# A nanobody against an Acidobacteriota phosphatase-domain protein, change by change

The target was a tyrosine specific protein phosphatases domain-containing protein from Acidobacteriota: MDMTWITSRIAVGGGIWNEENMQELVRKGVTHIIDMQIEFDDRPLAEPHGVYVLYNPTDDDFQIKPPELFQRGVDFALEALSDDESKVYIHCAAGVHRAPMMTLAIMRVLGWSLEKAKDLIQTRRYVVDFADCYVESVERFMEIYERAQPETTR

The starting binder was a nanobody (VHH) of 121 residues: QVQLVESGGGLVQAGGSLRLSCAASGFTSIVWRMEWYRQAPGKEREGVALIRTNGHGTRYADSVKGRFTISRDNAKNTVYLQMNSLKPEDTAVYYCNVKAIDREGNPYNYWGQGTQVTVSA

The predicted pose of the binder on its target:
């Protein structure tokens, strides 16, 4: 499995293509998956293992992504993380563009500055390539997200 | 540090209404969900209603659907529970709960001291 832990509870990586991949994720303690692939749906592989999947597909087309893409992923991740035994795996096919973009949004919501979140992800997973339009997409989402927050979260 | 202060409880006749408030302050973690719970004498604490801080979704216990409404005011950092058509079985101590997550992804739960609601026949 091409998987990298960014924190003790959040991992980023490549596709889940077969039963052996899914079994390895389960052995590593993954309980929740955010599937960013338009090209493959993890849910049939995950169901027998009791692993929760958010199917959150997007193209790797280097276009601005709608805020709703990030809102779905963030909502799912926060729900998962509220259980202290849960671990979240965010992935696309190669784990280079789409999955790091989604992970960036999650870390931003958790209170990381943009530059520190990018630095941590890229230091841990050196193949990550933060396309400017994807970073901009995350920051547009964050503007919306921050307006909805209680004042004490800043 | 973190403070949750409930208010608005009291004695009311069946069919009446009450509005509970919970003022929240002192958080350094990301608050993402606010909830109301209740505990009647001799019973286990049960969830009543929840609201996510991102404006997405409320949920209610079946026993209160259509009668209770949870809402929030981000400017005042306050969550409310509007309780209409109250019944004697709604008598309980009502607790505010706030769920937060830190930068590492660790969850925290904060509880208020509770406010008594008594519904007379």
């Amino acid at each position: 499995m091409d998987m990298t832990w960014i924190t003790s509870r959040i991992a980023v990586g490549g596709g889940i293509w077969n039963e052996e991949n899914m079994q390895e994720l389960v052995r590593k303690g993954v309980t929740h998956i955010i599937d960013m692939q338009i090209e493959f749906d993890d849910r049939p592989l995950a169901e027998p293992h009791g692993v929760y999947v958010l199917y959150n597909p997007t193209d790797d087309d280097f276009q601005i992504k709608p805020p709703e893409l990030f809102q779905r992923g963030v909502d799912f991740a926060l729900e998962a993380l509220s259980d202290d035994e849960s671990k979240v795996y965010i992935h696309c096919a190669a784990g280079v563009h789409r999955a790091p973009m989604m992970t960036l949004a999650i870390m931003r919501v958790l209170g990381w500055s943009l530059e520190k979140a990018k630095d941590l992800i890229q230091t841990r997973r050196y193949v990550v390539d933060f396309a400017d339009c994807y970073v901009e997409s995350v920051e547009r989402f964050m503007e919306i997200y921050e307006r909805a927050q209680p004042e004490t979260t800043r | 540090q973190v403070q949750l202060v409930e208010s608005g409880g009291g004695l009311v006749q069946a069919g009446g209404s009450l509005r509970l408030s919970c003022a929240a302050s002192g958080f350094t973690s990301i608050v993402w969900r606010m909830e109301w719970y209740r505990q009647a004498p001799g019973k286990e604490r049960e969830g009543v209603a929840l609201i996510r801080t991102n404006g997405h979704g409320t949920r209610y216990a079946d026993s209160v659907k259509g009668r209770f409404t949870i809402s929030r005011d981000n400017a005042k950092n306050t969550v409310y529970l509007q309780m209409n058509s109250l019944k004697p079985e709604d008598t309980a101590v009502y607790y505010c709960n706030v769920k937060a997550i830190d930068r590492e992804g660790n969850p925290y739960n904060y509880w208020g001291q509770g406010t008594q609601v008594t519904v007379s026949a």

Residues are numbered sequentially along each chain, without an antibody numbering scheme. All structures and binding outcomes here came from computation, and none was measured.

The site centred on a target helix bearing acidic Asp75 and Glu79 alongside nonpolar Leu78 and Leu81. Of the binder's three binding loops, CDR1 and CDR2 formed salt bridges to Glu79 through Arg33 and Arg52. CDR3 lay against the leucines and reached target Arg9, Leu110, Gly111 and Trp112, while the binder's framework touched target Ala148 and Pro150. Each step was made on, and compared with, the best design so far, called the working design.

## Step 1: Lysine in place of Pro107

Lysine in place of the binder's Pro107 appeared strongly detrimental to predicted binding. This CDR3 proline had rested against target Ser82 and Asp84, whereas the lysine variant could not be placed reliably on the target. Lysine might have been expected to pair with the aspartate, but the rigid proline ring may have mattered more.

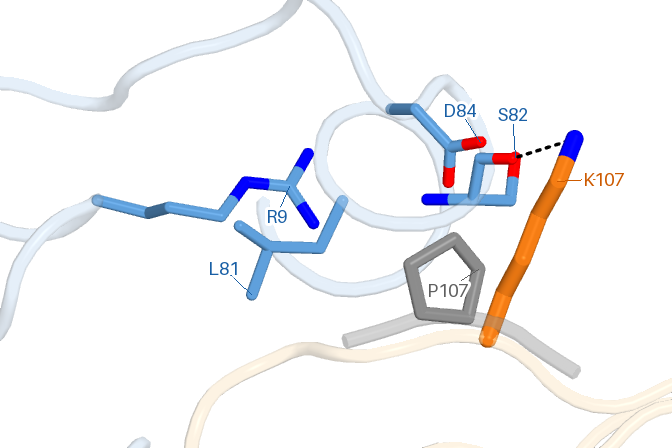
Lysine in place of Pro107, with the old side chain gray, the new one orange, and target Arg9, Leu81, Ser82 and Asp84 blue. Dashes in these pictures mark polar contacts in a single prediction; the text counts only contacts that most of the models share.

## Step 2: Threonine in place of Pro107

Introducing threonine in place of Pro107 was predicted to lower binding sharply. No dependable bound arrangement emerged. Threonine is small and neutral, so lysine's length and charge seemed unlikely to be the whole explanation for the previous result.

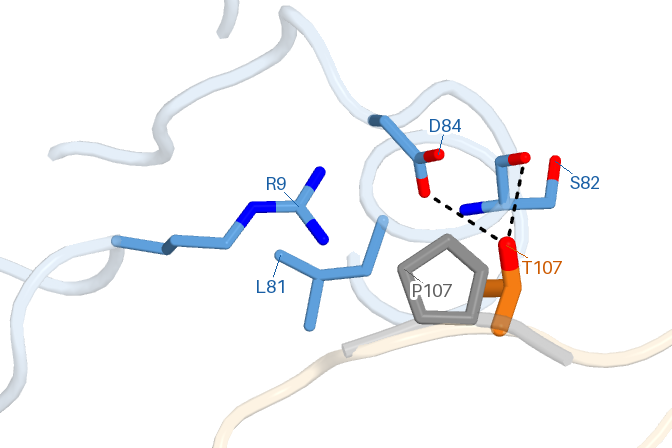
Threonine in place of Pro107, with target Arg9, Leu81, Ser82 and Asp84.

## Step 3: Glutamate in place of Ser29, valine in place of Pro107

Binding was modelled for glutamate in place of Ser29 and valine in place of Pro107, which together hurt it badly. Ser29, in CDR1, had made no lasting target contact, and the new complex was too uncertain to interpret. Neither change could be blamed alone, although every replacement at 107 fitted the idea that proline held CDR3 in shape.

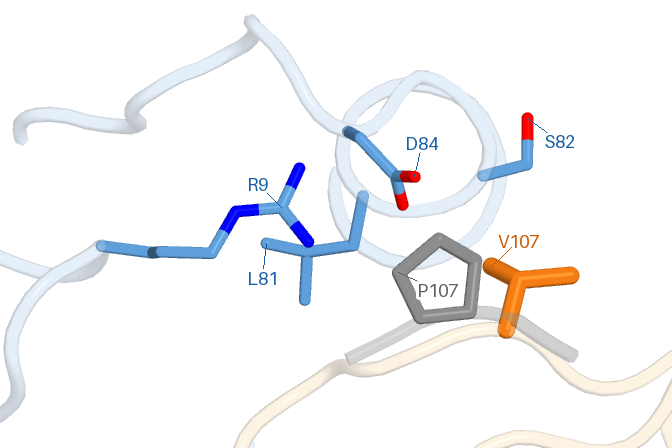
Valine in place of Pro107, with target Arg9, Leu81, Ser82 and Asp84.

## Step 4: Lysine in place of Asp102

Following the change to lysine in place of Asp102, the complex showed greatly impaired predicted binding. The CDR3 aspartate had only grazed target Leu110, and the variant had no trustworthy placement. So light a contact did not explain the loss.

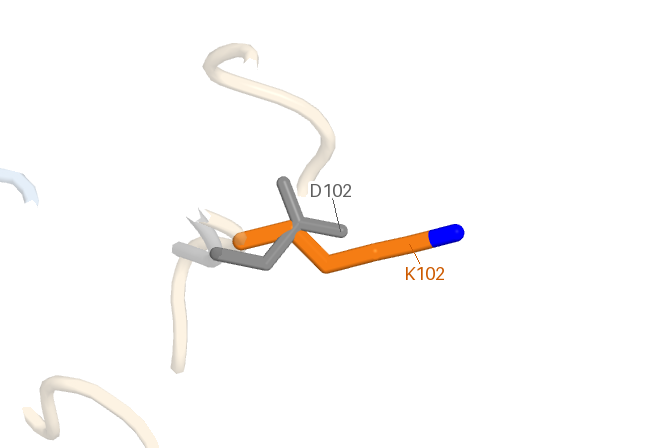
Lysine in place of Asp102, with no target residue near enough to draw.

## Step 5: Leucine in place of Arg103

Leucine in place of Arg103 amounted to an upgrade to predicted binding. Both versions of this CDR3 residue lay against target Gly111 and Trp112 and hydrogen-bonded to Trp112 through the binder's backbone. Leucine perhaps supplied the same packing without a long, flexible, charged side chain. It entered the working design.

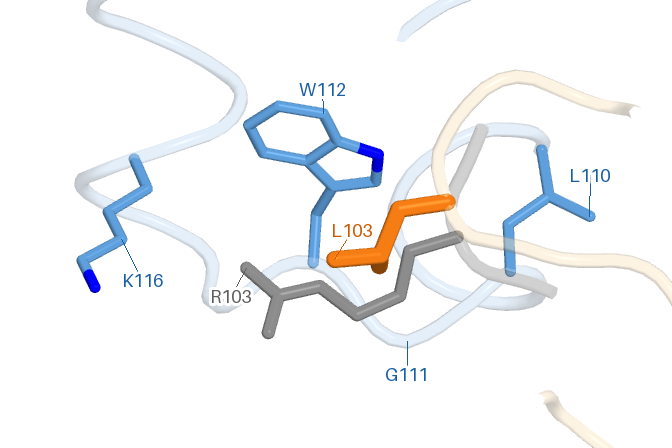
Leucine in place of Arg103, with target Leu110, Gly111, Trp112 and Lys116.

## Step 6: Tyrosine in place of Asp102

Tyrosine in place of Asp102 appeared highly detrimental to computed binding. The aspartate's faint touch on target Leu110 gave way to an uncertain complex. With both a basic and an aromatic replacement faring poorly, aspartate may have been supporting the loop's own conformation.

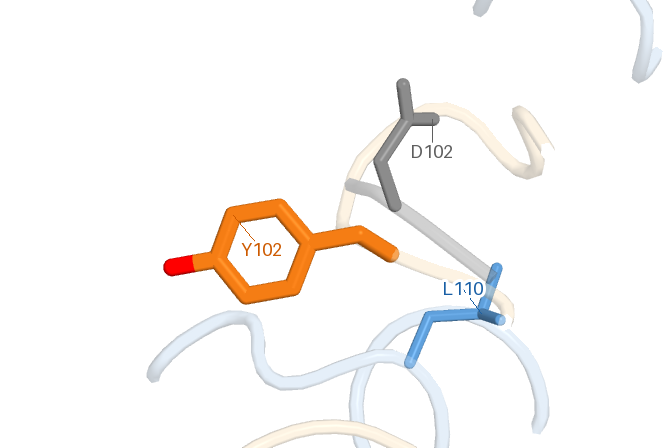
Tyrosine in place of Asp102, with target Leu110.

## Step 7: Methionine in place of Asn54

Introducing methionine in place of Asn54 left predicted binding about the same. This CDR2 position kept its packing against target Tyr145 but lost a hydrogen bond to Asp75, and binder Pro107 lost contact with target Leu81. The hydrogen bond seemed dispensable, or was offset by methionine's nonpolar surface. Asn54 stayed.

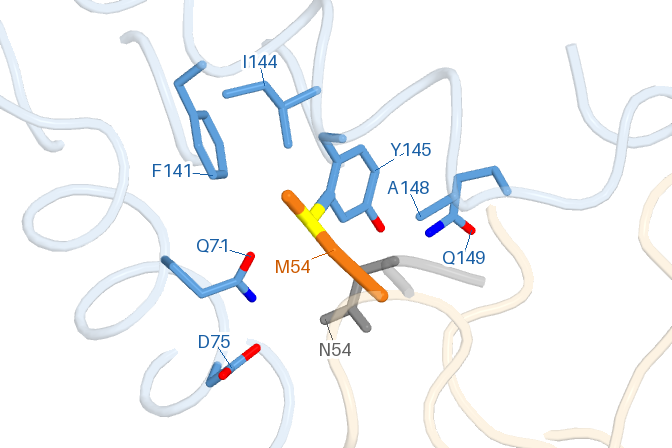
Methionine in place of Asn54, with target residues including Gln71, Asp75, Phe141 and Tyr145.

## Step 8: Leucine in place of Gly105

Binding was computed for leucine in place of Gly105, which hurt it severely. The backbone of this CDR3 glycine had hydrogen-bonded to target Arg9, but the variant found no convincing position. Glycine fits tight spaces and allows backbone angles that other residues resist, and either property could have mattered.

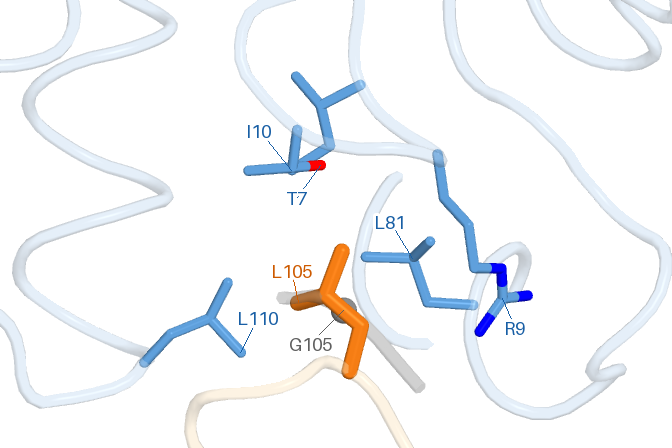
Leucine in place of Gly105, with target Thr7, Arg9, Ile10, Leu81 and Leu110.

## Step 9: Tyrosine in place of Gly105

With tyrosine in place of Gly105, the complex showed much weaker predicted binding. The structure was too doubtful to tell whether the bond to target Arg9 survived. An aromatic ring thus fared poorly too, consistent with a need for glycine's size or flexibility.

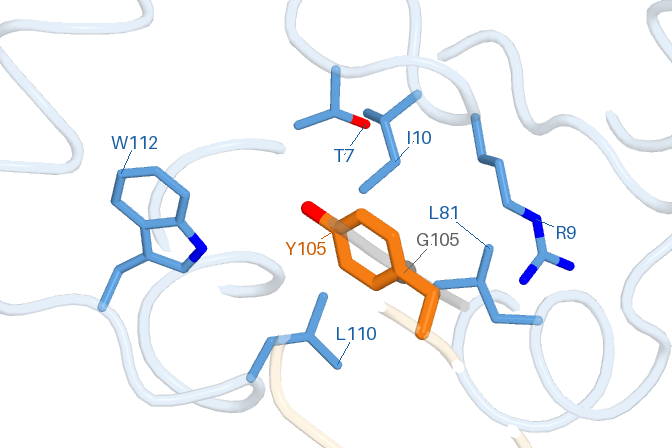
Tyrosine in place of Gly105, with target residues including Thr7, Arg9, Ile10 and Trp112.

## Step 10: Proline in place of Ile101

Proline in place of Ile101 was a major downgrade to modelled binding. The CDR3 isoleucine had nestled against target Leu78, Leu81 and Leu110, a good match for a branched hydrocarbon. Proline gave no reliable complex, perhaps because it covered less of that patch or bent the loop.

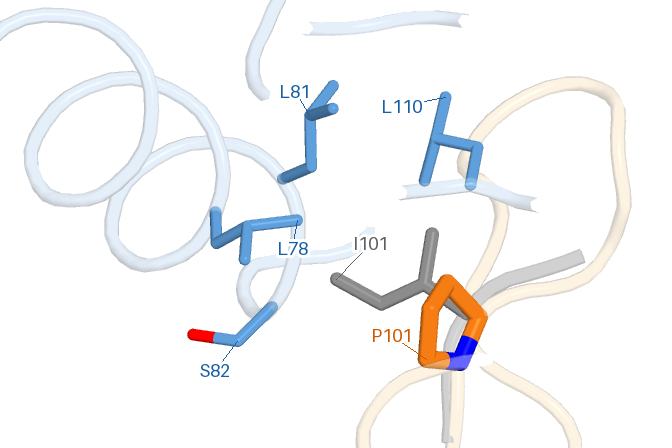
Proline in place of Ile101, with target Leu78, Leu81, Ser82 and Leu110.

## Step 11: Tyrosine in place of Ser29

Tyrosine in place of Ser29 appeared beneficial to predicted binding. Neither residue touched the target consistently from this CDR1 position. Over in CDR3, Glu104 gained a hydrogen bond to the backbone of target Ser8, but the contacts did not reveal how tyrosine helped. Tyr29 joined Leu103 in the working design.

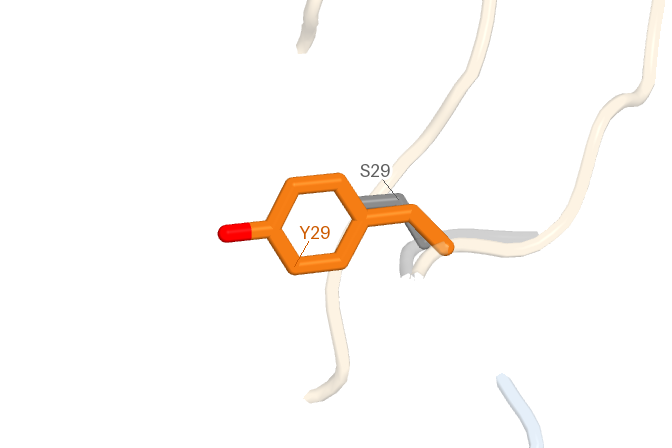
Tyrosine in place of Ser29, with no target residue close enough to show.

## Step 12: Methionine in place of Asn54, alongside Tyr29

Introducing methionine in place of Asn54 into this newer design was predicted to leave binding essentially intact. Here both residues simply leaned on target Tyr145. Binder Trp32 gained packing against target Glu79, while the backbone of binder Thr53 lost its hydrogen bond to target Gln149, possibly an even trade. Asn54 again stayed.

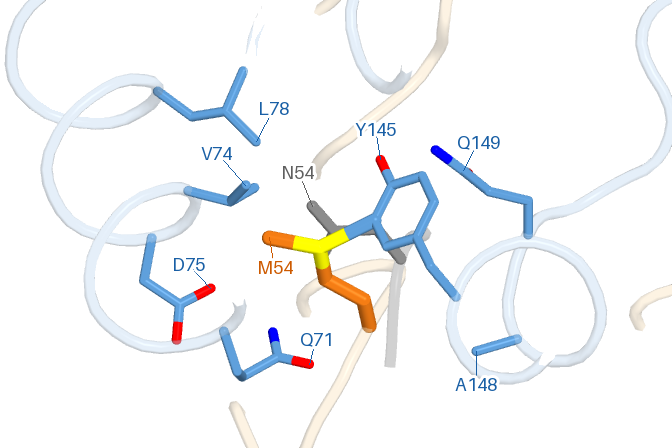
Methionine in place of Asn54, with target residues including Asp75, Leu78, Tyr145 and Gln149.

## Step 13: Isoleucine in place of Phe27, arginine in place of Ile30

Binding was modelled for isoleucine in place of Phe27 and arginine in place of Ile30, both in CDR1, which together helped it. Position 27 had no persistent target contact before or after. Ile30 had packed against target Leu110 and Gly111, whereas Arg30 formed a salt bridge with target Glu146 and a hydrogen bond to the backbone of Val109. Binder Asn74 also gained packing against target Gln149, and binder Glu104 a further hydrogen bond to target Ser8.

Arginine's reach and charge offered a plausible explanation, but neither change was tested alone. Both were carried forward.

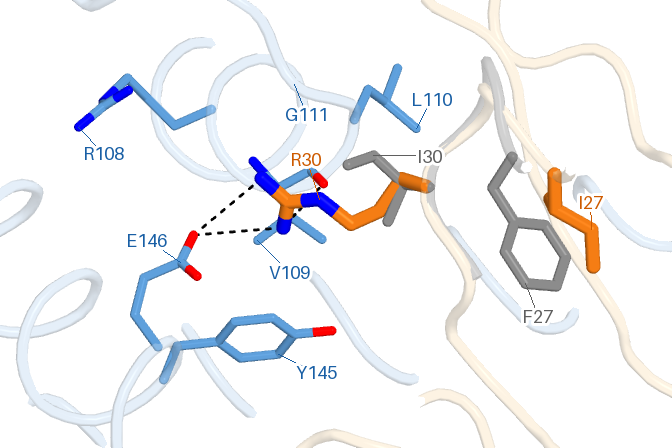
Arginine in place of Ile30 and isoleucine in place of Phe27, with target residues including Val109, Leu110, Gly111 and Glu146.

## Step 14: Leucine in place of Ala100, serine in place of Asn106

Following the CDR3 changes to leucine in place of Ala100 and serine in place of Asn106, the complex showed far poorer predicted binding. Position 100 made no stable target contact either way. Asn106 had hydrogen-bonded to target Arg9, which the shorter serine scarcely reached. Binder Arg30 also lost its hydrogen bond to target Val109, and binder Glu104 its bonds to target Ser8. Either change could have shifted the loop, and neither was kept.

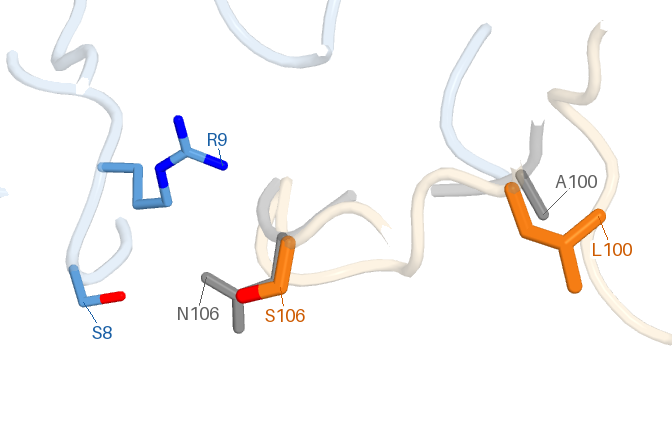
Serine in place of Asn106 and leucine in place of Ala100, with target Ser8 and Arg9.

## Step 15: Alanine in place of Leu103

Alanine in place of Leu103 was a steep downgrade to predicted binding. Alanine retained the packing and backbone bond with target Trp112 but lost Gly111, and binder Glu104 lost its bonds to target Ser8. New contacts with target Pro150 and Glu151 apparently did not compensate. A methyl group was probably too small to cover the surface that leucine and arginine had reached.

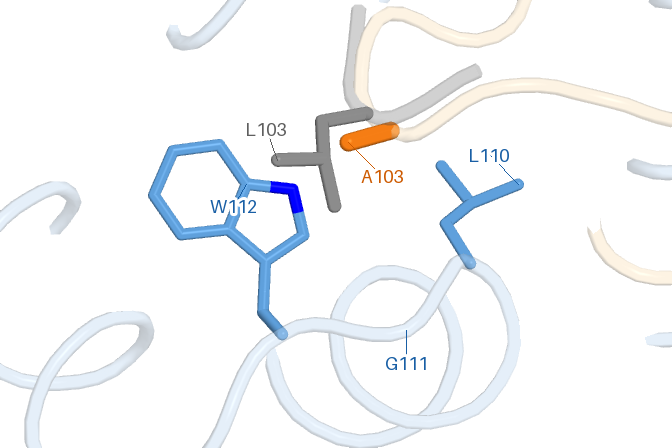
Alanine in place of Leu103, with target Leu110, Gly111 and Trp112.

## Step 16: Methionine in place of Gly105

Methionine in place of Gly105 appeared very detrimental to computed binding. It preserved the backbone bond to target Arg9 and added packing against Thr7, Arg9, Ile10, Leu81 and Leu110. However, neighbouring binder Glu104 lost its hold on target Thr7 and the backbone of Ser8. Fitting in a large side chain may have displaced the loop, costing more than the added packing returned.

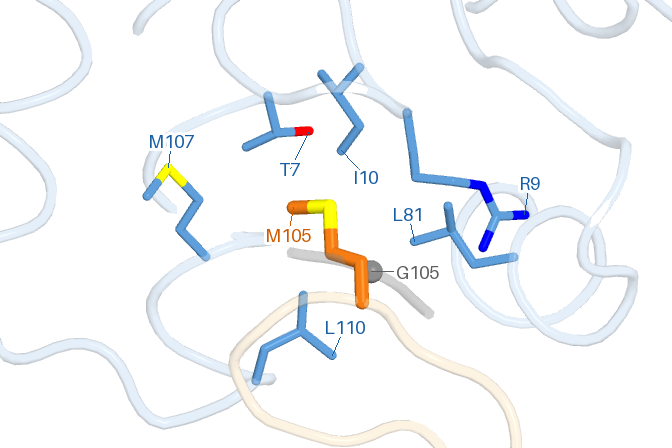
Methionine in place of Gly105, with target Thr7, Arg9, Ile10, Leu81, Met107 and Leu110.

## The final design and what this target wants

The best design came from step 13, with predicted binding far better than at the start and a confidently modelled interface. It carried isoleucine in place of Phe27, tyrosine in place of Ser29, arginine in place of Ile30 and leucine in place of Arg103.

Final sequence: QVQLVESGGGLVQAGGSLRLSCAASGITYRVWRMEWYRQAPGKEREGVALIRTNGHGTRYADSVKGRFTISRDNAKNTVYLQMNSLKPEDTAVYYCNVKAIDLEGNPYNYWGQGTQVTVSA

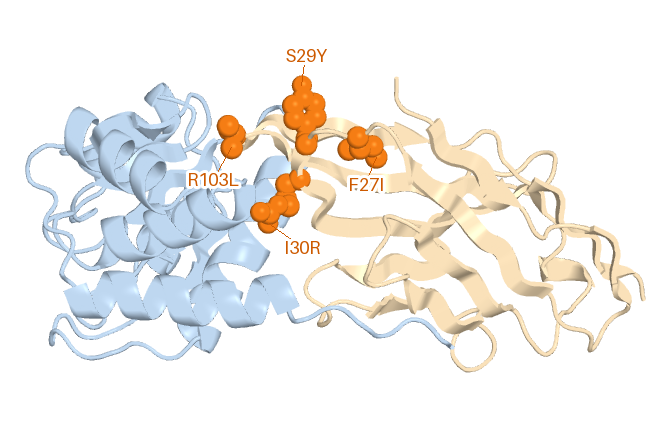
The whole final complex, with the target pale blue, the binder pale orange and side chains that differ from the start as orange spheres.

The predictions favored positive side chains facing the target's acids: binder Arg33 and Arg52 at Glu79, Arg52 also at Asp75, and Arg30, introduced together with Ile27, at Glu146. They favored substantial nonpolar side chains on its hydrophobic surfaces: binder Trp32 and Ile101 on the leucine patch, and Leu103 on target Gly111 and Trp112. Trp32, Arg33 and Arg52 were never varied, so their roles rested on modelled contacts alone. Binder position 54 accepted asparagine or methionine, and tyrosine was preferred to serine at 29 for unclear reasons.

The predictions also favored preserving the binder's Asp102, Gly105 and Pro107, probably to shape CDR3 so that Glu104 through Asn106 could hydrogen-bond along target Thr7 through Arg9. They argued against bulk at binder position 105, proline at 101, alanine at 103, and leucine at 100 combined with serine at 106.